An aspartate in a short loop between two strands is the most distinctive residue of this site on the target, a BON domain-containing protein from Cupriavidus. The binder is an antibody Fv that reaches it with both chains. Every structure here is predicted, and every binding outcome is inferred from those structures rather than measured.

Target sequence: MMQTEIQASTWTSPDEEDELLRERIGTCIAEACGGDMPDGVAVHVVDRQVTITGRVEDSDLSRRIAQAAATPPGILGVTNLLVTRVPSQAQGS

Starting design: VH: QVQLQESGPGLVKPSQTLSLTCSFSGFSLDDKAIQVGWIRQPSGKGLEWLAYIRFDDGKRYNPSLKSRLTISKDTSKNQVSLKITSVTAADTAVYFCARLKGPLADYWGQGTLVTVSS VL: DIQMTQSTSSLSASVGDRVTITCRASQRLSNALAWYQQKPGKAVKLLIYYASRLQSGVPSRFSGSGSGTDYTLTISSLQQEDFATYFCQQLYRRPYTFGQGTKLEIK

Modelled complex:
């Protein structure tokens, strides 16, 4: 019995795993931002690596979103690509 | 300083197994943010993903080729290998290895041409 | 699979020209798109990631824009070294497919 056939028949697919994690991250971000996902923010998940894109008001909101995105267990990394409306020298890596 | 280099046989006969090796430097597969994968380009055609491998030996394969592909790694040698069984002329291509961060291929090798011919 | 279409396979231009290369996805990508430069016999170079972010070491004459299904790579003042083939790639969902390429040639 081929390993890949067993895995395909009994496990959540990689795309389903990434989507479930993205939904959990979205919930964590919404909770950190007053109940709703900020407009124009997108979350991308690939193999437990998280990338956040979009535009937000300032660097404090950007940092809060990145911190919230790291909350769910099993995340391997968060890349914050949010652009702030006010240029910030403190925008993190 | 990140570098990747492909090596392969150049010429392979139909029905044989094509073996490729990617040797890299400037990073390690122990880094959980990093994967290494293989992409090919038939002459005058587009790029096609083949496979990639993660630090924890997690593997992903192009579904249309999955039954013929095997990817493996040797982390201590900074090498990733790809085998393609039962090759035909359709497997003639330039083969690239690349470093991946998620889906993004941020560094590539220069490519190696493999020709499948009788 | 998400299909990526670069409607122009070849484009002629002169040094100093402003060049625009387009890419269309078969579904929305939420800006999960990259652009690459390929020259024969050389390593492919990443230029732009997530639609508009410039890769380190890439000249500022390169820029990316777009949203939804339509994305654009712009070279603001074409240089001799920019004659190459350019590919888009969607980063949204496996398999992470590429456009078929646009070859930029000397007029």
């Amino acid at each position: 019995m081929m390993q890949t056939e067993i895995q395909a028949s009994t496990w959540t697919s990689p795309d389903e795993e990434d989507e479930l994690l993205r939904e959990r991250i979205g919930t964590c971000i919404a909770e950190a931002c007053g109940g709703d996902m900020p407009d124009g923010v997108a979350v991308h998940v690939v193999d437990r690596q998280v990338t956040i894109t979009g535009r937000v008001e300032d660097s404090d909101l950007s940092r809060r979103i990145a911190q919230a995105a790291a909350t769910p267990p099993g995340i391997l990394g968060v890349t914050n690509l949010l652009v702030t409306r006010v240029p910030s020298q403190a925008q993190g890596s | 300083q990140v570098q990747l280099q492909e090596s392969g046989p150049g010429l392979v006969k139909p029905s044989q197994t094509l073996s490729l090796t990617c040797s890299f430097s400037g990073f390690s597969l122990d880094d959980k943010a990093i994967q290494v994968g293989w992409i090919r380009q038939p002459s005058g055609k587009g790029l096609e993903w083949l496979a990639y491998i993660r630090f924890d030996d997690g593997k992903r394969y192009n579904p249309s080729l999955k039954s013929r592909l095997t990817i493996s790694k040797d982390t201590s040698k900074n090498q990733v290998s790809l085998k393609i069984t039962s090759v035909t002329a359709a497997d003639t291509a330039v083969y690239f290895c690349a470093r991946l961060k998620g889906p993004l291929a941020d560094y590539w090798g220069q490519g190696t041409l493999v020709t499948v011919s009788s | 699979d998400i299909q990526m279409t670069q409607s122009t396979s070849s484009l002629s231009a002169s040094v100093g020209d402003r060049v625009t290369i387009t890419c269309r996805a078969s579904q929305r990508l939420s800006n999960a798109l990259a652009w690459y430069q390929q020259k024969p016999g050389k390593a492919v170079k990443l230029l732009i990631y997530y639609a508009s972010r410039l890769q380190s070491g890439v000249p500022s004459r390169f820029s990316g824009s777009g949203s939804g299904t339509d994305y654009t790579l712009t070279i603001s003042s074409l240089q001799q070294e920019d004659f190459a083939t350019y590919f888009c790639q969607q980063l949204y969902r496996r398999p992470y497919t590429f456009g078929q390429g646009t070859k930029l040639e000397i007029k």

Binder residues carry H: or L: for the heavy or light chain and are numbered sequentially along each. Residues without a prefix, such as H44 and L81, belong to the target.

At the start, that aspartate, D47, forms salt bridges with H:R54, H:R60 and L:R94 and a hydrogen bond with H:Y52. Its neighbour V46 rests against H:P103 and L:Y96, while L:Y50 lies across H44, T51, T53 and L81.

## Variant 1: H:A33K

For the H:A33K variant, predicted affinity stays level with the starting design. The alanine in CDR-H1 only grazes Q49, and the longer lysine grazes Q49 and G77. Its extra reach yields no firm interaction, and the replacement is not kept.

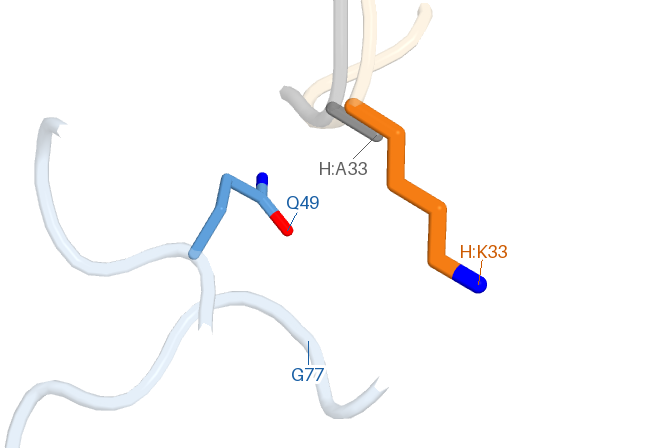
H:A33K near Q49 and G77, with the old side chain in gray, the new one in orange and target residues in blue. Each close-up shows one of several predicted models, with close polar atoms joined by dashes; the description keeps to bonds found in a majority of the models.

## Variant 2: H:A33S and H:R54Y

Together, H:A33S and H:R54Y render the binder less sticky toward the target in the prediction. Beforehand, H:A33 brushes Q49 and H:R54 lies against D47 in a salt bridge. The variant has no reliable pose, so its contacts are unknown. A rigid aromatic ring may fit poorly beside D47, but neither replacement is tested alone, and both are dropped.

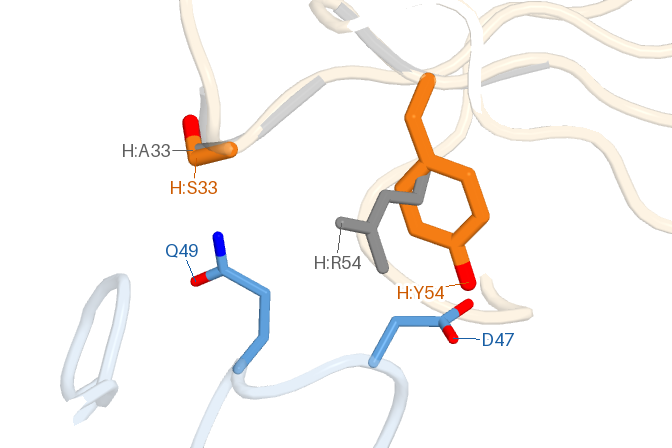
H:R54Y and H:A33S with D47 and Q49, the variant overlaid on the earlier design's pose.

## Variant 3: L:Y96F

If you make L:Y96F, predicted binding goes up. This CDR-L3 ring packs against V46 with or without its hydroxyl, so the contacts do not explain the gain. Plausibly, a wholly nonpolar ring suits the valine better, since burying an unpartnered hydroxyl is costly. L:Y96F is carried forward.

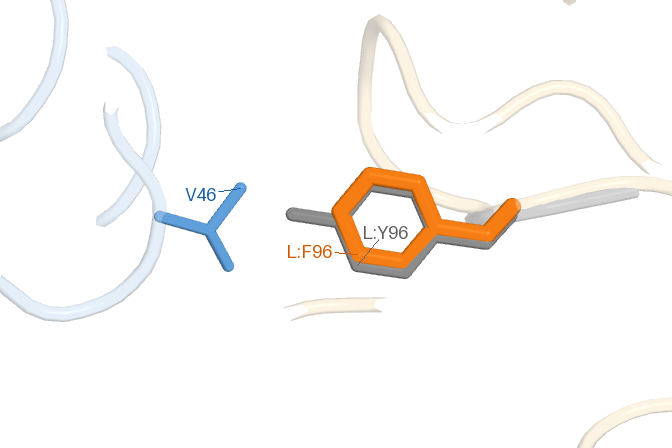
L:Y96F beside the target's V46.

## Variant 4: L:S30Y

With L:S30Y, computed affinity roughly matches the best design so far. Both serine and tyrosine at this CDR-L1 position make a backbone hydrogen bond to H44. Such a bond needs no particular side chain, which may be why the ring adds nothing. The serine stays.

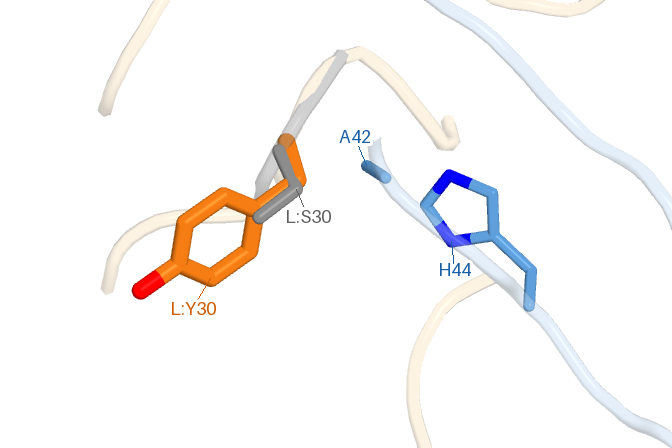
L:S30Y with the target's A42 and H44.

## Variant 5: H:A33K

Grafting H:A33K onto the best design so far, which now contains L:F96, leaves its predicted grip unchanged. The lysine skims L76 and G77 as well as Q49, which the alanine already brushes, and elsewhere L:S30 loses its backbone hydrogen bond to H44. These glancing contacts seem to offer little, and the alanine remains.

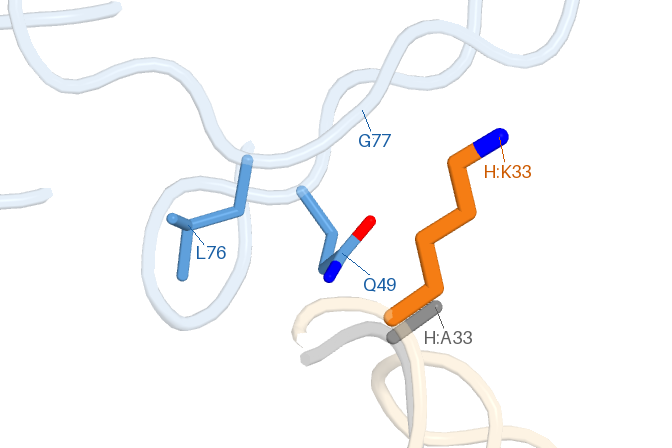
H:A33K near Q49, L76 and G77.

## Variant 6: H:A33K and H:R60G

For the variant combining H:A33K and H:R60G, predicted affinity falls far below the best design so far. Before the change, H:A33 is at the fringe of Q49, while H:R60 packs against P14 and pairs with D47. No dependable pose emerges afterward. Since H:A33K alone is neutral in this same background, the likely cause is the glycine, which offers neither charge nor a side chain to pack. Neither replacement is kept.

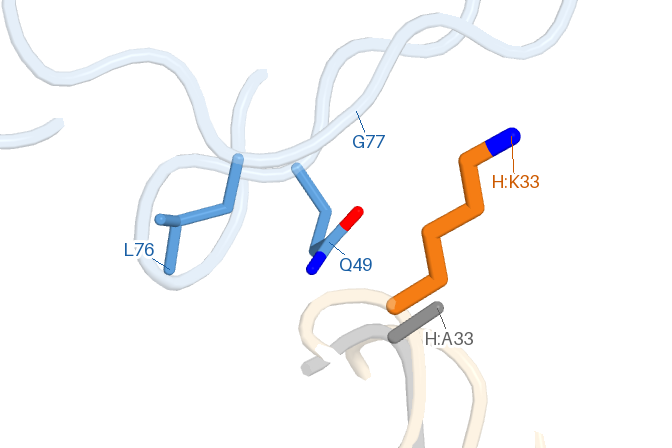
The H:A33K replacement of this pair, with Q49, L76 and G77.

## Variant 7: H:A33K and L:R53N

H:A33K with L:R53N is predicted to make the binder stickier toward the target. Position H:33 goes from grazing Q49 to making a backbone hydrogen bond with it, while H:K32 loses its own. In CDR-L2, the asparagine still packs against L81 but gives up the arginine's hydrogen bond to that residue's backbone.

This exchange does not obviously explain the gain. The lysine alone is neutral, so the benefit appears to come from the asparagine or from the combination. Both are carried forward.

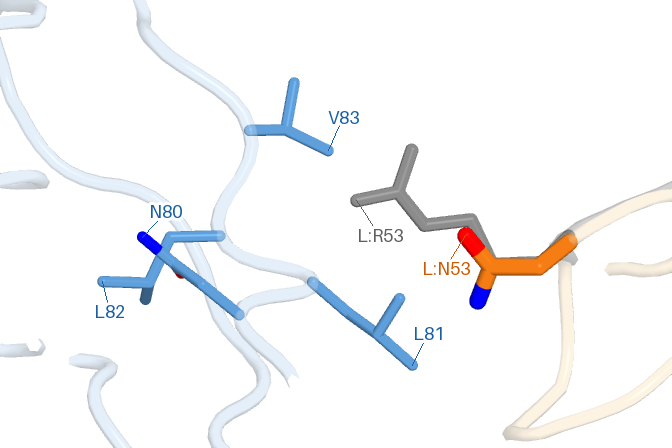
L:R53N alongside N80, L81, L82 and V83.

## Variant 8: L:N53I

If you make L:N53I, predicted binding stays put. Isoleucine rests against L81 as asparagine does, so a more hydrophobic side chain brings no evident advantage here. Elsewhere, H:K32 regains its backbone bond to Q49 but leaves L76, and L:S30 loses its bond to H44. L:N53 is retained.

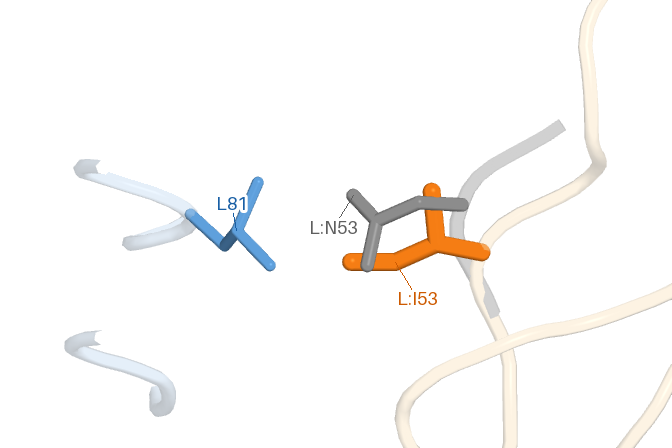
L:N53I next to the target's L81.

## Variant 9: H:Y52V and L:A32S

With H:Y52V and L:A32S, computed affinity drops sharply relative to the best design so far. H:Y52 packs against D47 and hydrogen bonds to it, whereas the valine meets W11 in a shifted pose. The serine turns a slight touch on H44 into a hydrogen bond.

H:W49 and H:R60 also settle against W11, and H:K59 bonds backbone to backbone with S9. Meanwhile H:R60 and L:R94 come off P14, and L:S30 loses its bond to H44. Removing the tyrosine's hold on D47 is a plausible cause, though the pair cannot be separated. Both are discarded.

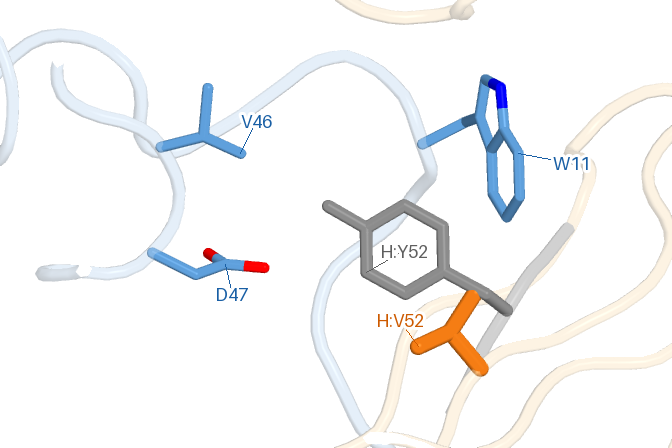
H:Y52V with W11, V46 and D47.

## Variant 10: L:R94Y

Introducing L:R94Y into the best design so far leaves its modelled grip about the same. The arginine packs against P14 and forms salt bridges with D15, D18 and D47. The tyrosine instead lies against P14 and D15, with a backbone hydrogen bond to D15.

Elsewhere, H:K32 bonds to Q49, H:K33 meets G77 and H:R54 meets L76, while L:N53 leaves L81. The new contacts may offset the lost charge pairs, or those pairs may be worth little in competition with water. The arginine stays.

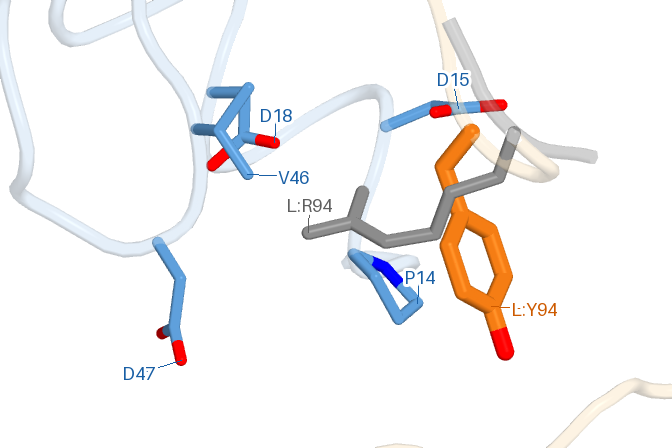
L:R94Y among P14, D15, D18, V46 and D47.

## Variant 11: L:Y50R

For the L:Y50R variant, predicted affinity falls steeply. The tyrosine spans H44, T51 and T53 on the target's strands and reaches L81, but with arginine the binder cannot be placed reliably. A flexible, charged side chain is probably a poor substitute for a flat ring on this surface. L:Y50 is kept.

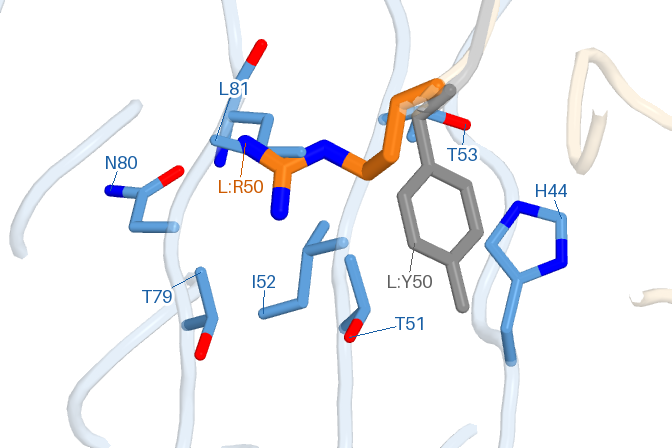
L:Y50R overlaid on the earlier design's pose, with target residues including H44, T51, T53 and L81.

## Variant 12: H:P103M

In the prediction, H:P103M renders the binder no more or less sticky. Proline and methionine at this CDR-H3 position both pack against V46, suggesting that either nonpolar side chain serves.

The pose does shift. L:Y50 gains a hydrogen bond to T51 but stops packing against T53, H:K32 bonds to Q49, and H:K33 meets G77. L:S30 loses its bond to H44 and L:R94 comes off P14. These changes appear to balance, and the proline remains.

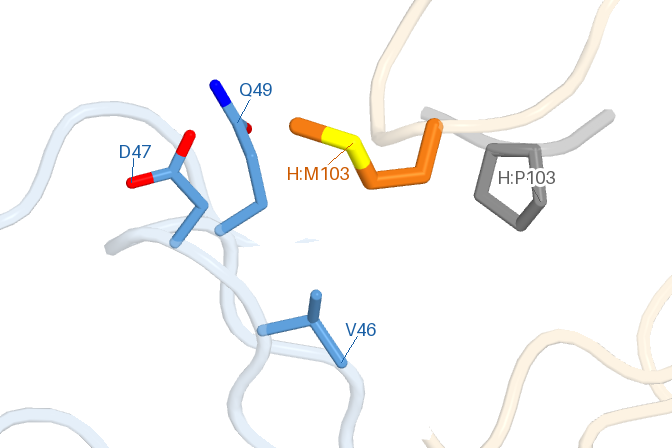
H:P103M with V46, D47 and Q49.

## Variant 13: H:K33A

If you restore the alanine with H:K33A, predicted binding goes down. The backbone hydrogen bond to Q49 passes back to H:K32, and the alanine only brushes Q49 and T79. The lysine therefore seems to help alongside L:N53, although it is neutral alongside L:R53. The contacts do not show why the two positions are linked. H:K33 stays.

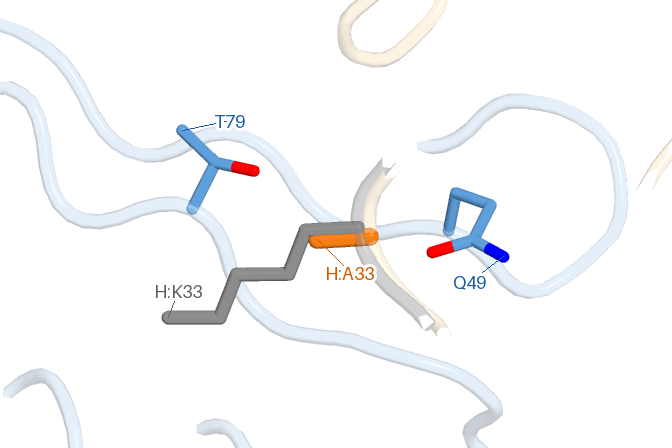
H:K33A near Q49 and T79, with the old binder overlaid on the new pose.

## Variant 14: L:Y50L

With L:Y50L, computed affinity is greatly decreased relative to the best design so far. The tyrosine's packing across H44, T51, T53 and L81 gives way to a pose too uncertain to read. Leucine is nonpolar but shorter and branched, so hydrophobicity alone appears insufficient here. The replacement is dropped.

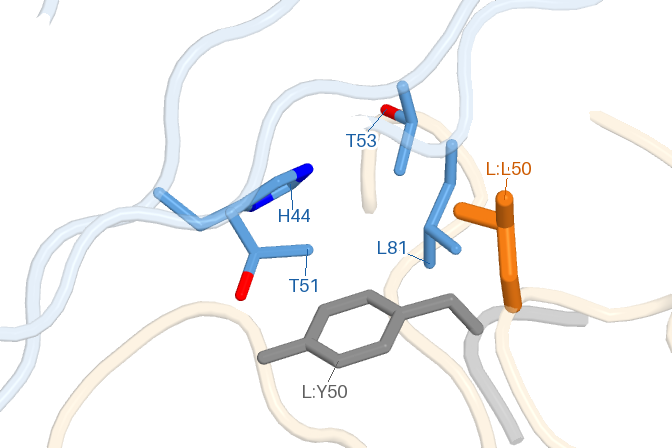
L:Y50L placed on the earlier design's pose, with H44, T51, T53 and L81.

## Variant 15: L:Y50D

Grafting L:Y50D onto the best design so far greatly loosens its predicted grip. Again there is no trustworthy pose. Aspartate is probably too small to cover the tyrosine's patch from H44 to L81, and it would bring a charge that is costly to strip of water. The tyrosine remains.

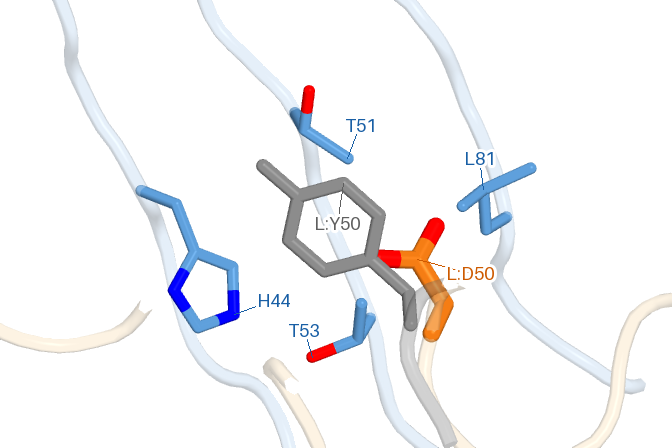
L:Y50D superimposed on the earlier design's pose, beside H44, T51, T53 and L81.

## Variant 16: H:R60H and L:N53M

For the variant with H:R60H and L:N53M, predicted affinity falls. Histidine keeps the packing against P14 and adds W11, but loses the salt bridge to D47. Methionine only skims L81, where asparagine packs against it. New contacts from H:K32 and H:K33 to Q49 and from H:P63 to W11 do not compensate.

Histidine is shorter than arginine and mostly uncharged, so the lost salt bridge is a reasonable suspect, consistent with the H:R60G variant. The methionine may also contribute, and neither is kept.

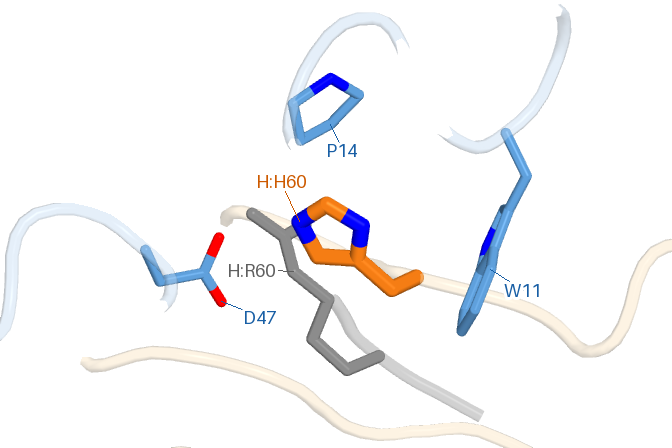
H:R60H with W11, P14 and D47.

## Variant 17: L:Y50N

L:Y50N is expected to make the binder far less sticky toward the target. With the ring gone from H44, T51, T53 and L81, the complex again has no reliable arrangement. Asparagine is neutral, so charge cannot be the whole problem at this position. The missing broad ring is the explanation that fits arginine, leucine, aspartate and asparagine alike. L:Y50 stays.

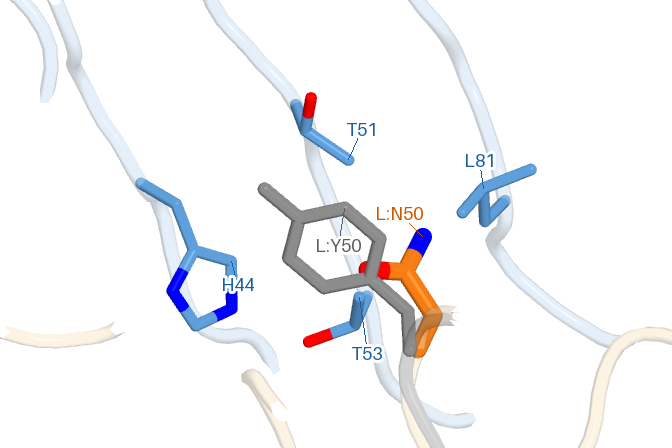
L:Y50N overlaid on the earlier design's pose, near H44, T51, T53 and L81.

## Variant 18: H:R54L

If you make H:R54L, predicted binding goes up. Leucine preserves the packing against D47 and gives up the salt bridge. Because H:R60 and L:R94 still pair with D47, the arginine here may be redundant or may crowd positive charge together. A compact nonpolar side chain would avoid that, whereas the tyrosine of variant 2 may be too bulky. H:R54L is carried forward.

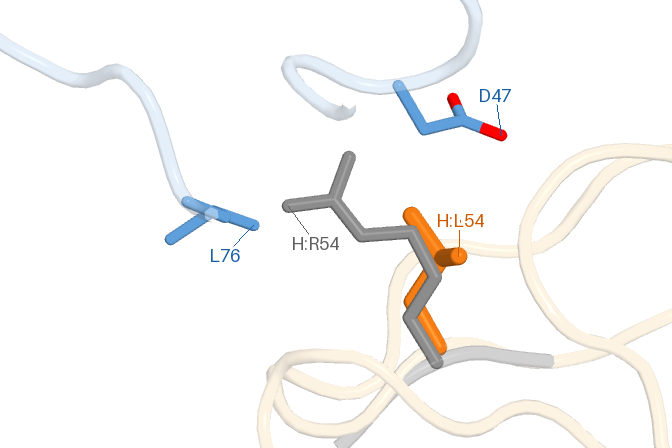
H:R54L with the target's D47 and L76.

## The final design

Variant 18 is the best design overall. It carries H:A33K, H:R54L, L:R53N and L:Y96F, and is predicted to bind far better than the start, with a confidently modelled interface.

Final sequence: VH: QVQLQESGPGLVKPSQTLSLTCSFSGFSLDDKKIQVGWIRQPSGKGLEWLAYILFDDGKRYNPSLKSRLTISKDTSKNQVSLKITSVTAADTAVYFCARLKGPLADYWGQGTLVTVSS VL: DIQMTQSTSSLSASVGDRVTITCRASQRLSNALAWYQQKPGKAVKLLIYYASNLQSGVPSRFSGSGSGTDYTLTISSLQQEDFATYFCQQLYRRPFTFGQGTKLEIK

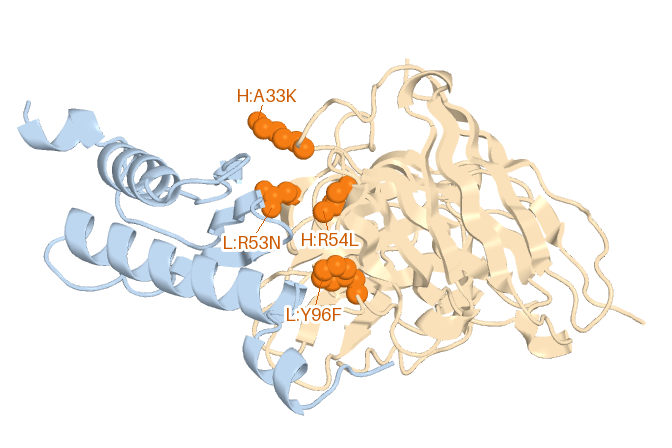
The whole final complex, with the target in pale blue, the binder in pale orange and side chains that differ from the start as orange spheres.

## What this target wants

The predictions most clearly favor tyrosine at L:50, lying across H44, T51, T53 and L81. Around D47, they favor a hydrogen-bonding tyrosine at H:52, an arginine at H:60 that also reaches P14, and leucine over arginine at H:54. The evidence for H:52 and H:60 comes only from paired replacements. Nearby, H:D56 forms a salt bridge with R48 in the final model, though its value is untested.

Against V46, the predictions favor nonpolar side chains, with phenylalanine at L:96 and either proline or methionine at H:103. Lysine at H:33, by Q49, is favored in company with asparagine at L:53, by L81. There is some latitude as well, since isoleucine at L:53 and tyrosine at L:30 or L:94 each leave predicted binding about level.

The predictions argue against smaller or charged substitutes for L:Y50, and advise caution in shortening H:Y52 or H:R60, even when new contacts with W11 appear. They also give no support to filling this acidic site with every possible salt bridge, favoring instead well-placed charges amid close aromatic and nonpolar packing.